Scientist: The target is the molybdenum cofactor guanylyltransferase from Alkalihalobacillus, possibly just one domain of it. This enzyme attaches a guanine nucleotide to the molybdenum cofactor. The binder is an 83-residue minibinder.

Target sequence: MVPMKACGVLLAGGESRRFGHDKAFVQYQGSPFYKTIVNELTKHVHKCLIVTKPELMARFESEEHADIIVDDRRFKGMGPLAGLISAMGVINADYYVVVACDMPLVTADLFSKLIQEAKHHPEADAIIPIANGRIQPLCALYKYTCKDSIENELLLGDKRVMAALKQLKVRHVMIEDKDLESFTNVNTIEEYMLIRKGPNQ

Starting binder sequence: MTKAKKEAVELIKEQEDLIEELKSAKKMSKKETQAADDEHIRNFYKLAKIMKKVDDEELEKLVDKAIKLFFDADALIYNWQHQ

Predicted structure:
């Protein structure tokens, strides 16, 4: 029996020169991206971890269901895989629902579907959507069984997400039309302008 | 100062003026709110054009400031649109 079924992992350590280093804090319909994403995650996960850089920690508001952490010292600055491994080192869970902070349109319904897919496929190490013609490894579910494989890749100096996935039993999920908007990446002001008025407006 | 840097400085001043107008207003009509949003969108277009020209650290810093001001203005306009 594990302490927790599912843990949310928000990857908020990246920056964009064109969008600035503040994308997690960009206001969208009255709320910063990170808060919108965490609110959707916590509808289906008991606890979220916000993985960020030390200099940004104070800007996040800690909540009962969301704590702020930084990368494991061994993998400092080694991208999203470092963030996932760091989360696994802080909270022991069966499932880690990983979301990059550049996807402000994710929904609780999408996360529920990932969790159900994981339950129905005990053989899979990860549930990774296919949306907009691409696999979506940074809006996906990783089981704890991924830990040793991903950690070994990082220890060898390979931070590439796609290389790590080759070592895993990945279950892909085709995303229905109603959920495609969730995978919109917002990294530039031009991309922000495309979503500015919000879904269904 | 290059042409692009001069444009960025002018844009920043326009954005700061718009922000001050939005912060100082006690009440705004729908027409006034739309006019502010129209100016905000024109400022986005200017910013996007300047961003394509970034080729040194000084212009990069000016663009970073303009991006921050864009989002500051955007949040203020959102509040007026949904009061």

How does the starting design sit on the target?

Colleague: It lays its helices 2 and 3 against two parts of the target: a helix running through Ile189, Glu190, Tyr192, Met193 and Arg196, and loops that include Arg17, Arg18, Phe19, Val26, Gln27, Gln29 and Gly30. On the binder's helix 2, Phe44 covers Ile189, Glu190 and Met193, while Met51 touches Arg18 and Ile189 and its backbone hydrogen-bonds to Arg18. On helix 3, Ile67 meets Arg18 and Phe19, Phe70 meets Ile189, Tyr192 and Met193, and Phe71 meets Phe19, Val26 and Tyr192. Ala75 rests on Gln27, and Tyr78 on Gln29 and Gly30. Charged pairs frame this greasy core: the binder's Asp37 and Asp74 with the target's Arg196, and the binder's Glu60 with Arg17. Asp74 also hydrogen-bonds to Tyr192.

Bear in mind that nothing here is measured: the structures are modelled, and the binding outcomes are predictions from scoring those modelled interfaces.

Scientist: The first round pairs tyrosine 45 to lysine with alanine 48 to valine, both on helix 2. Does the pair do anything to binding at all?

Colleague: Not really; it's predicted to be neutral, so the starting design remains the parent. Position 45 has no steady target contact as either tyrosine or lysine. At 48, alanine only grazes the target's Glu190, and valine rests on it more fully. That small gain doesn't show up in the predicted binding, and the contacts don't say why.

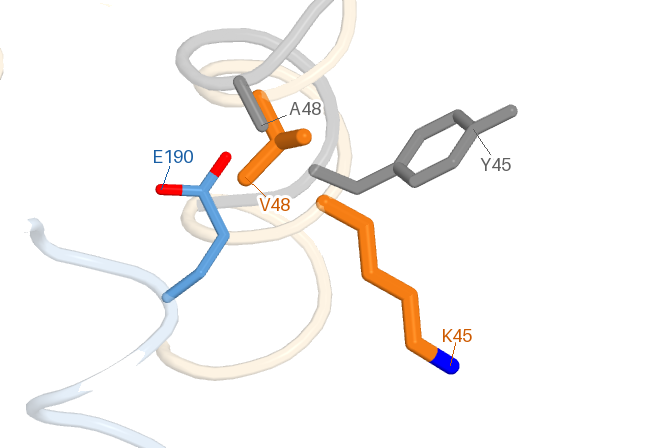
Tyrosine 45 to lysine and alanine 48 to valine, with the old side chains in gray, the new ones in orange and the target's Glu190 in blue. These views use one predicted model apiece and draw its polar contacts as dashes; the discussion ignores those that don't recur across predictions.

Scientist: Next, phenylalanine 44 to alanine together with methionine 51 to aspartate, again on helix 2. What happens to binding in that variant?

Colleague: It likely goes up, so both mutations are carried forward into a new parent. On paper, contact is lost: Phe44 covers Ile189, Glu190 and Met193, but Ala44 keeps only Met193, and Asp51 just brushes Arg18 where Met51 had a fuller contact. In exchange, the binder's Leu47 reaches Ile189, Ala48 settles on Glu190, and Lys52 forms a salt bridge with Glu190. A negative aspartate near a positive arginine is probably favorable, but the two mutations come together, so neither can claim the gain.

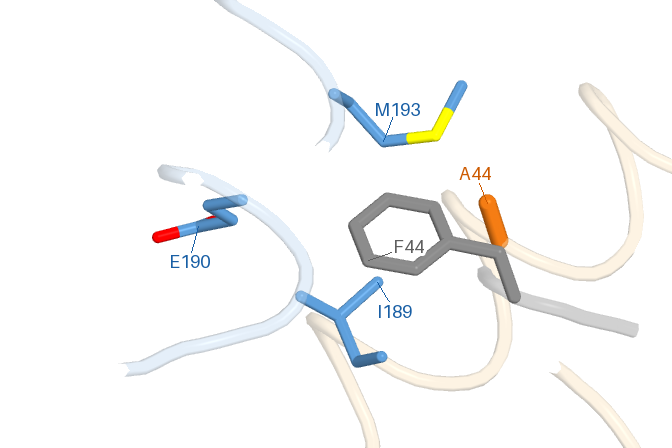
Phenylalanine 44 to alanine, shown with the target's Ile189, Glu190 and Met193.

Scientist: On that parent, isoleucine 41 to phenylalanine on helix 2 comes with phenylalanine 70 to valine on helix 3. Is the pair expected to increase the affinity of the binder for the target?

Colleague: No; a large decrease is expected, and the parent stays. Phe41 actually touches more than Ile41 does, adding Arg196 and Gln201 to Met193, and Tyr45 picks up Met193 too. Position 70 goes the other way: the phenylalanine spans Ile189, Tyr192 and Met193, while the valine only skims Ile189. The likely reason is that valine is too small to fill the space the ring occupies, though the pair isn't separated here.

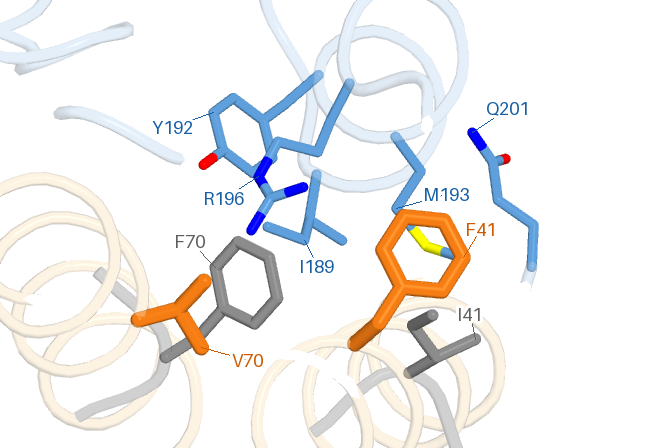
Isoleucine 41 to phenylalanine and phenylalanine 70 to valine, shown with the target's Ile189, Tyr192, Met193, Arg196 and Gln201.

Scientist: The next round has valine 54 to leucine, in a loop, and phenylalanine 71 to isoleucine on helix 3. Should I prioritize this double mutation when choosing which binders to make?

Colleague: No, deprioritize it; predicted binding falls a long way, and the parent is unchanged. In the parent, Val54 has no steady target contact, whereas Phe71 touches Phe19, Val26, Ile189 and Tyr192. With both mutations, the model no longer settles on a trustworthy placement, so there are no new contacts to read. Losing the aromatic ring at 71 is the more obvious suspect, but this round can't prove it.

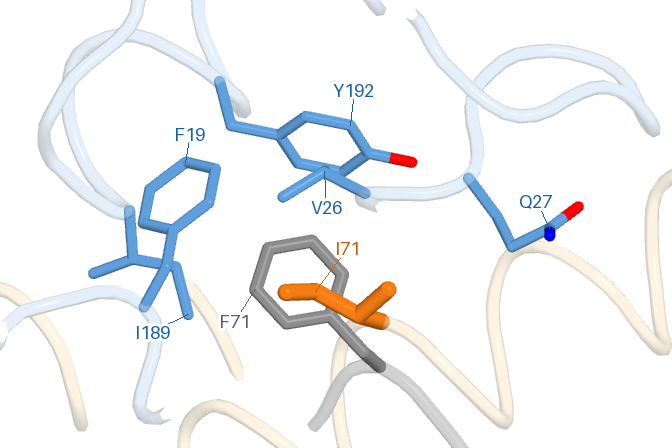
Phenylalanine 71 to isoleucine, shown with the target's Phe19, Val26, Gln27, Ile189 and Tyr192.

Scientist: Position 48 comes up again, this time alone: alanine 48 to isoleucine. Is that variant worth synthesizing if my goal is tighter binding?

Colleague: Yes, likely worth it; the predicted gain is large, and isoleucine 48 joins alanine 44 and aspartate 51 in the parent. Ala48 touches only Glu190, while Ile48 covers both Ile189 and Glu190. The larger greasy side chain probably gives Ile189 a better partner. Around it, Tyr45 now reaches Met193 and Glu60 forms a salt bridge with Arg18, while Leu47 gives up Ile189.

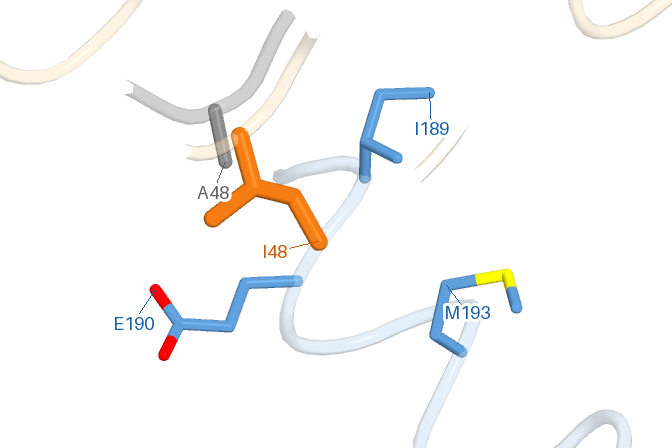
Alanine 48 to isoleucine, shown with the target's Ile189, Glu190 and Met193.

Scientist: Now threonine 2 to serine, in the loop at the start of the chain, plus alanine 75 to proline within helix 3. How does this variant stack up against the parent on binding?

Colleague: Far behind it, by prediction, so the parent holds. Neither Thr2 nor Ala75 has a steady target contact in the parent, so lost contacts at those sites don't explain the drop. The variant has no reliable predicted placement either. Proline is a poor fit inside a helix, so a disturbed helix 3, which carries much of the interface, is a reasonable inference. Threonine to serine is a milder change, but it isn't tested separately.

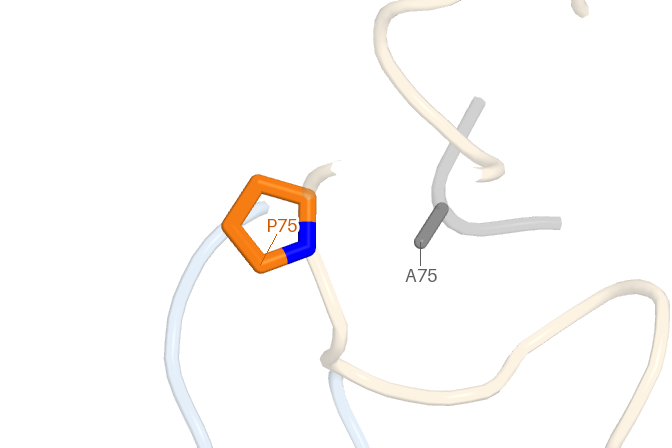
Alanine 75 to proline, with the variant laid onto the earlier design's pose and no target residue close enough to be drawn.

Scientist: Then there is tyrosine 78 to arginine, near the end of helix 3. Does it do anything to binding at all?

Colleague: Yes, it is predicted to weaken it, so tyrosine stays. Tyr78 rests on Gln29 and Gly30, and its side chain hydrogen-bonds to the backbone of Gln29. Arg78 has only faint contact with Gln29 and Arg196. Swapping a ring for a positive charge near the target's own arginine is probably unfavorable. Tyr45 also loses Met193 here.

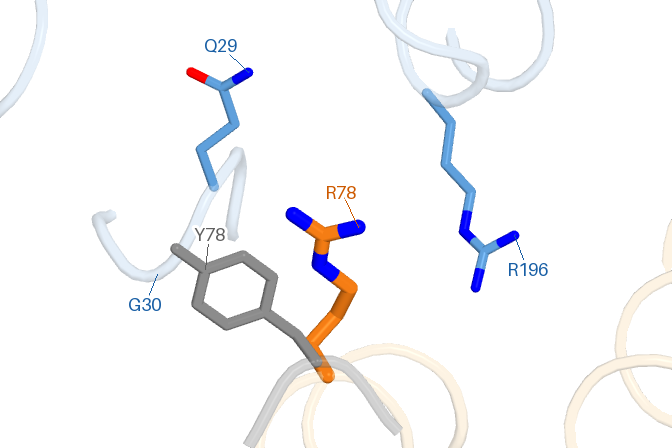
Tyrosine 78 to arginine, shown with the target's Gln29, Gly30 and Arg196.

Scientist: Lysine 5 to glutamine on helix 1 comes with phenylalanine 71 to leucine on helix 3. What happens to binding in this variant?

Colleague: It likely stays put, and the parent is kept. Position 5 has no steady target contact before or after. Leu71 keeps Phe19 and Val26 but lets go of Ile189 and Tyr192, and Tyr45 loses Met193. Leucine is still sizeable and greasy, which may be why the loop contacts survive.

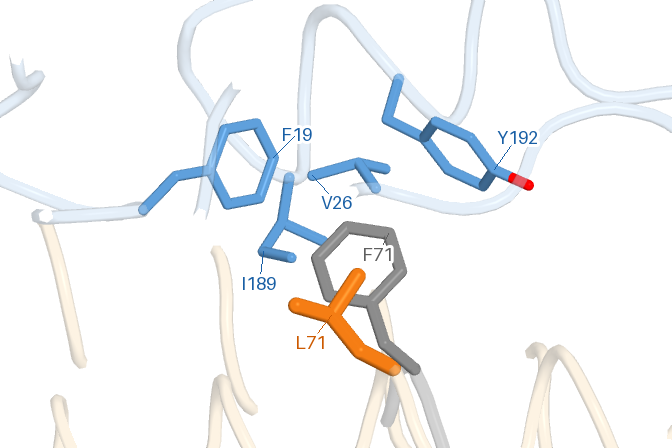
Phenylalanine 71 to leucine, shown with the target's Phe19, Val26, Ile189 and Tyr192.

Scientist: Two helix 2 positions change next: tyrosine 45 to glutamate and isoleucine 48 to tyrosine. Is this expected to increase the affinity of the binder for the target?

Colleague: No; a large decrease is expected, and the parent stands. Tyr45 touches Met193, but Glu45 has no steady contact. Ile48 covers Ile189 and Glu190, but Tyr48 keeps only Glu190. The salt bridge from Lys52 to Glu190 also disappears. The bulkier, more polar tyrosine probably suits the spot beside Ile189 less well than isoleucine, although the two mutations can't be told apart.

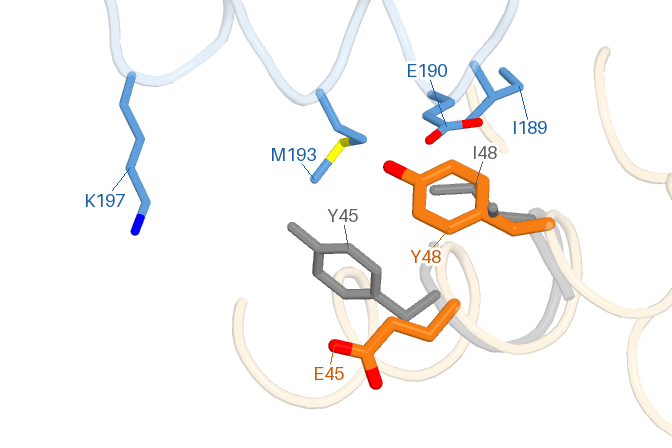
Tyrosine 45 to glutamate and isoleucine 48 to tyrosine, shown with the target's Ile189, Glu190, Met193 and Lys197.

Scientist: Tyrosine 45 to lysine returns, now alongside aspartate 51 to glutamine. Should I prioritize this pair when choosing which binders to make?

Colleague: No, deprioritize it; predicted binding falls, and the parent remains. Asp51 touches Arg18 and forms a salt bridge with it, while Gln51 has no steady contact. Lys45 loses Met193. Elsewhere, Ile41 loses Met193, Lys52 loses its salt bridge with Glu190, and Ile67 loses Arg18. Glutamine carries no charge to attract Arg18, which probably contributes, but the mutations arrive together.

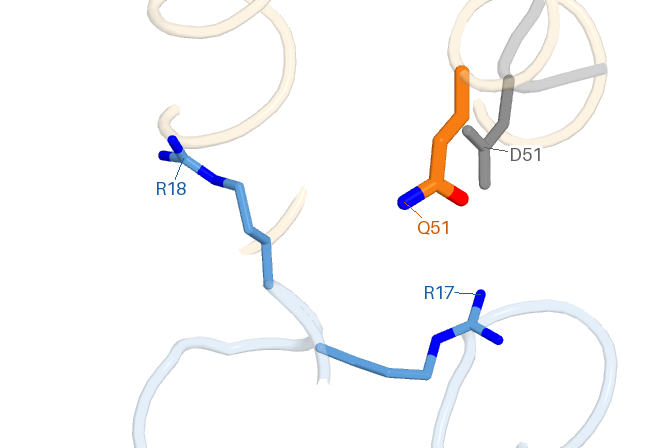
Aspartate 51 to glutamine, shown with the target's Arg17 and Arg18.

Scientist: Isoleucine 41 to valine is a single mutation on helix 2. Is it worth synthesizing if my goal is tighter binding?

Colleague: Probably not; predicted binding looks unchanged, so isoleucine stays in the parent. Both side chains rest on Met193. Valine is only slightly smaller and just as greasy, so a level result is unsurprising.

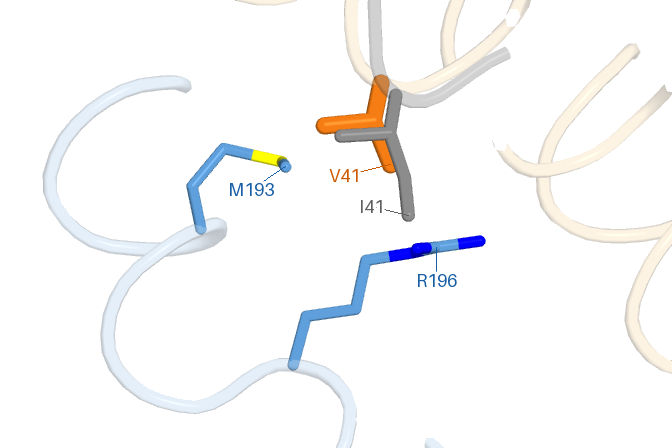
Isoleucine 41 to valine, shown with the target's Met193 and Arg196.

Scientist: Neighbors on helix 3 change together in the next round: phenylalanine 70 to tyrosine and phenylalanine 71 to leucine. How does this variant stack up against the parent on binding?

Colleague: Far behind it, by prediction, and the parent is kept. Phe70 covers Ile189, Tyr192 and Met193, and Phe71 covers Phe19, Val26, Ile189 and Tyr192. The variant's placement is too uncertain to yield new contacts. Since leucine 71 is about level when paired with glutamine 5, suspicion shifts to tyrosine 70, whose added polar group may not suit a greasy site. A clash between the two changes remains possible.

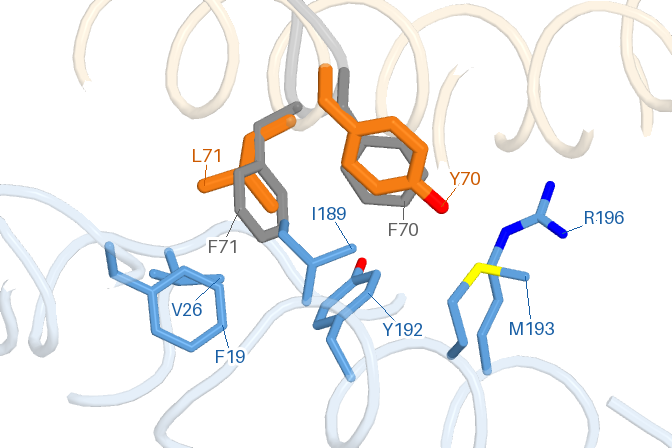
Phenylalanine 70 to tyrosine and phenylalanine 71 to leucine, shown with the target's Phe19, Val26, Ile189, Tyr192, Met193 and Arg196.

Scientist: Aspartate 51 to tryptophan on helix 2 is combined with phenylalanine 71 to tyrosine on helix 3. Does the pair do anything to binding at all?

Colleague: Yes, it is predicted to weaken it, so the parent is unchanged. Tyr71 retains all four of Phe71's contacts: Phe19, Val26, Ile189 and Tyr192. Trp51 leaves Arg18 for Thr188, and the salt bridges from Glu60 and Asp64 to Arg18 vanish as well. Leu47 gains Ile189, but Tyr45 loses Met193. Losing the negative charge at 51 is a plausible cause, though tyrosine 71 isn't cleared.

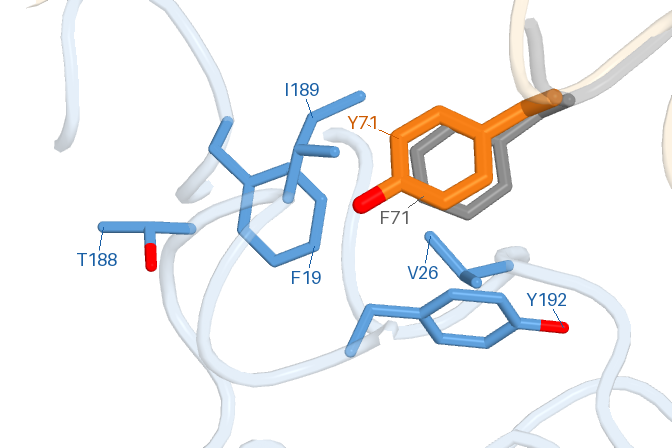
Phenylalanine 71 to tyrosine, shown with the target's Phe19, Val26, Thr188, Ile189 and Tyr192.

Scientist: What happens to binding in the aspartate 64 to glutamate variant, on helix 3?

Colleague: It likely stays put, and aspartate is retained. That is notable, because Asp64 has a salt bridge with Arg18, while Glu64 merely grazes Gly20. Glu60 loses its salt bridge with Arg18 too, and Tyr45 loses Met193. Gln81 gains Pro199. The charge is the same but the side chain is longer, and the contacts don't fully explain why the losses cost so little.

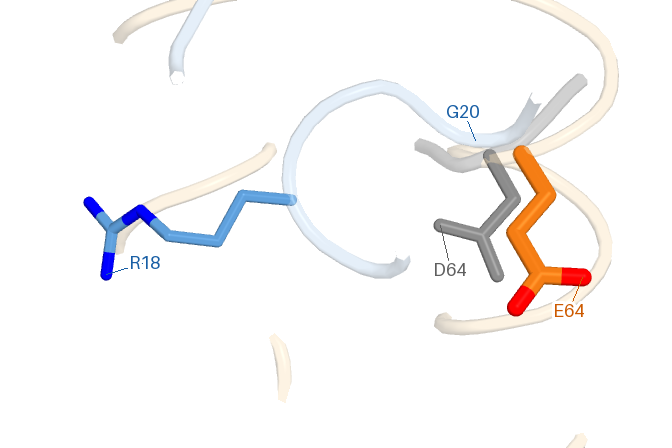
Aspartate 64 to glutamate, shown with the target's Arg18 and Gly20.

Scientist: Glutamate 20 to lysine reverses a charge on helix 1. Is it expected to increase the affinity of the binder for the target?

Colleague: No; no change is expected, and the parent keeps its glutamate. Neither side chain has a steady target contact, so the reversed charge probably has little to act on.

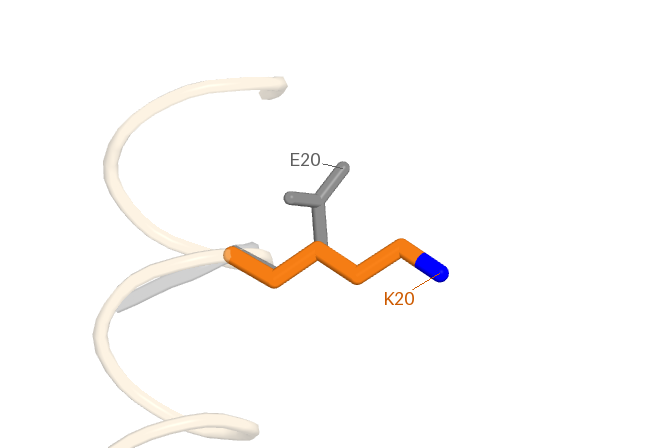
Glutamate 20 to lysine, with no target residue close enough to be drawn.

Scientist: And phenylalanine 71 to valine, by itself? Should I prioritize it when choosing which binders to make?

Colleague: No, deprioritize it; predicted binding falls sharply, and phenylalanine stays. Phe71 touches Phe19, Val26, Ile189 and Tyr192, but Val71 holds only Val26. Valine is probably too small for this site, whereas the larger leucine still reaches Phe19 as well.

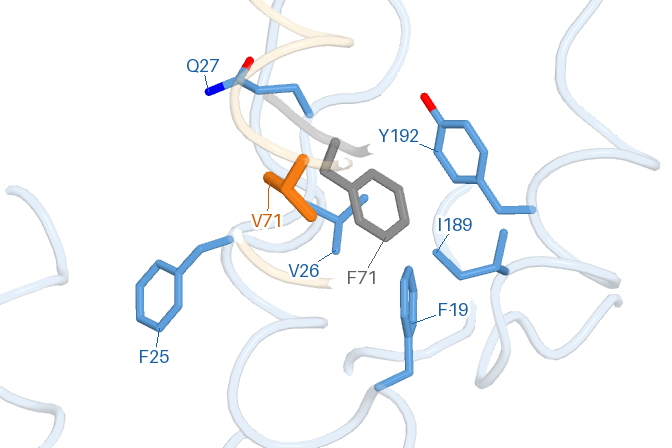
Phenylalanine 71 to valine, shown with the target's Phe19, Phe25, Val26, Gln27, Ile189 and Tyr192.

Scientist: Which design is the overall best, then?

Colleague: The parent carrying alanine 44, isoleucine 48 and aspartate 51. It is predicted to bind far better than the starting design, with a confidently modelled interface.

Best design sequence: MTKAKKEAVELIKEQEDLIEELKSAKKMSKKETQAADDEHIRNAYKLIKIDKKVDDEELEKLVDKAIKLFFDADALIYNWQHQ

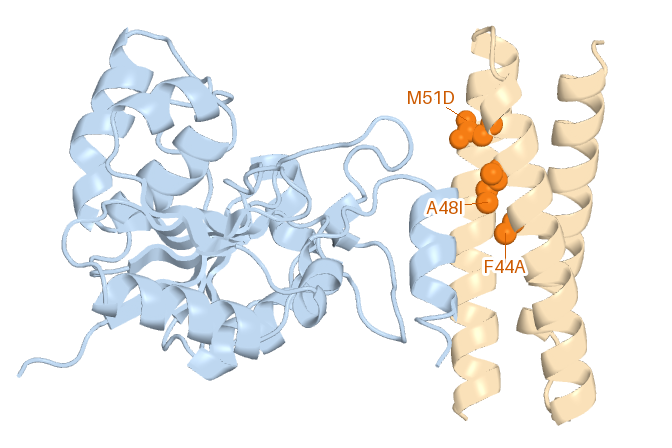
The whole final complex, with the target in pale blue, the binder in pale orange and the side chains that differ from the start, at 44, 48 and 51, as orange spheres.

Scientist: What does this target want from a binder?

Colleague: The predictions favor a greasy core against the target's helix and the loop beside it. Position 71 needs a large greasy side chain: phenylalanine is the safe choice, leucine looks tolerable in one pair but not in another, and valine alone is costly. Phenylalanine also looks best at 70, though both alternatives are tested only in pairs. Isoleucine at 48 has the clearest support, as a single mutation facing Ile189 and Glu190. At 41, isoleucine and valine are interchangeable.

Around that core, the predictions favor negative charge facing the target's arginines. Aspartate at 51 suits Arg18, and both replacements do worse, though always with a partner mutation. Asp37 and Asp74 pair with Arg196 but are never varied, so their importance is inferred from contacts alone. Position 64 tolerates glutamate. Near Gln29 and Gly30, tyrosine 78 is preferred to arginine.

What to avoid is undersized side chains at 71, added positive charge near Arg196, and probably proline inside helix 3. Changes at 5 and 20, away from the interface, appear to offer little.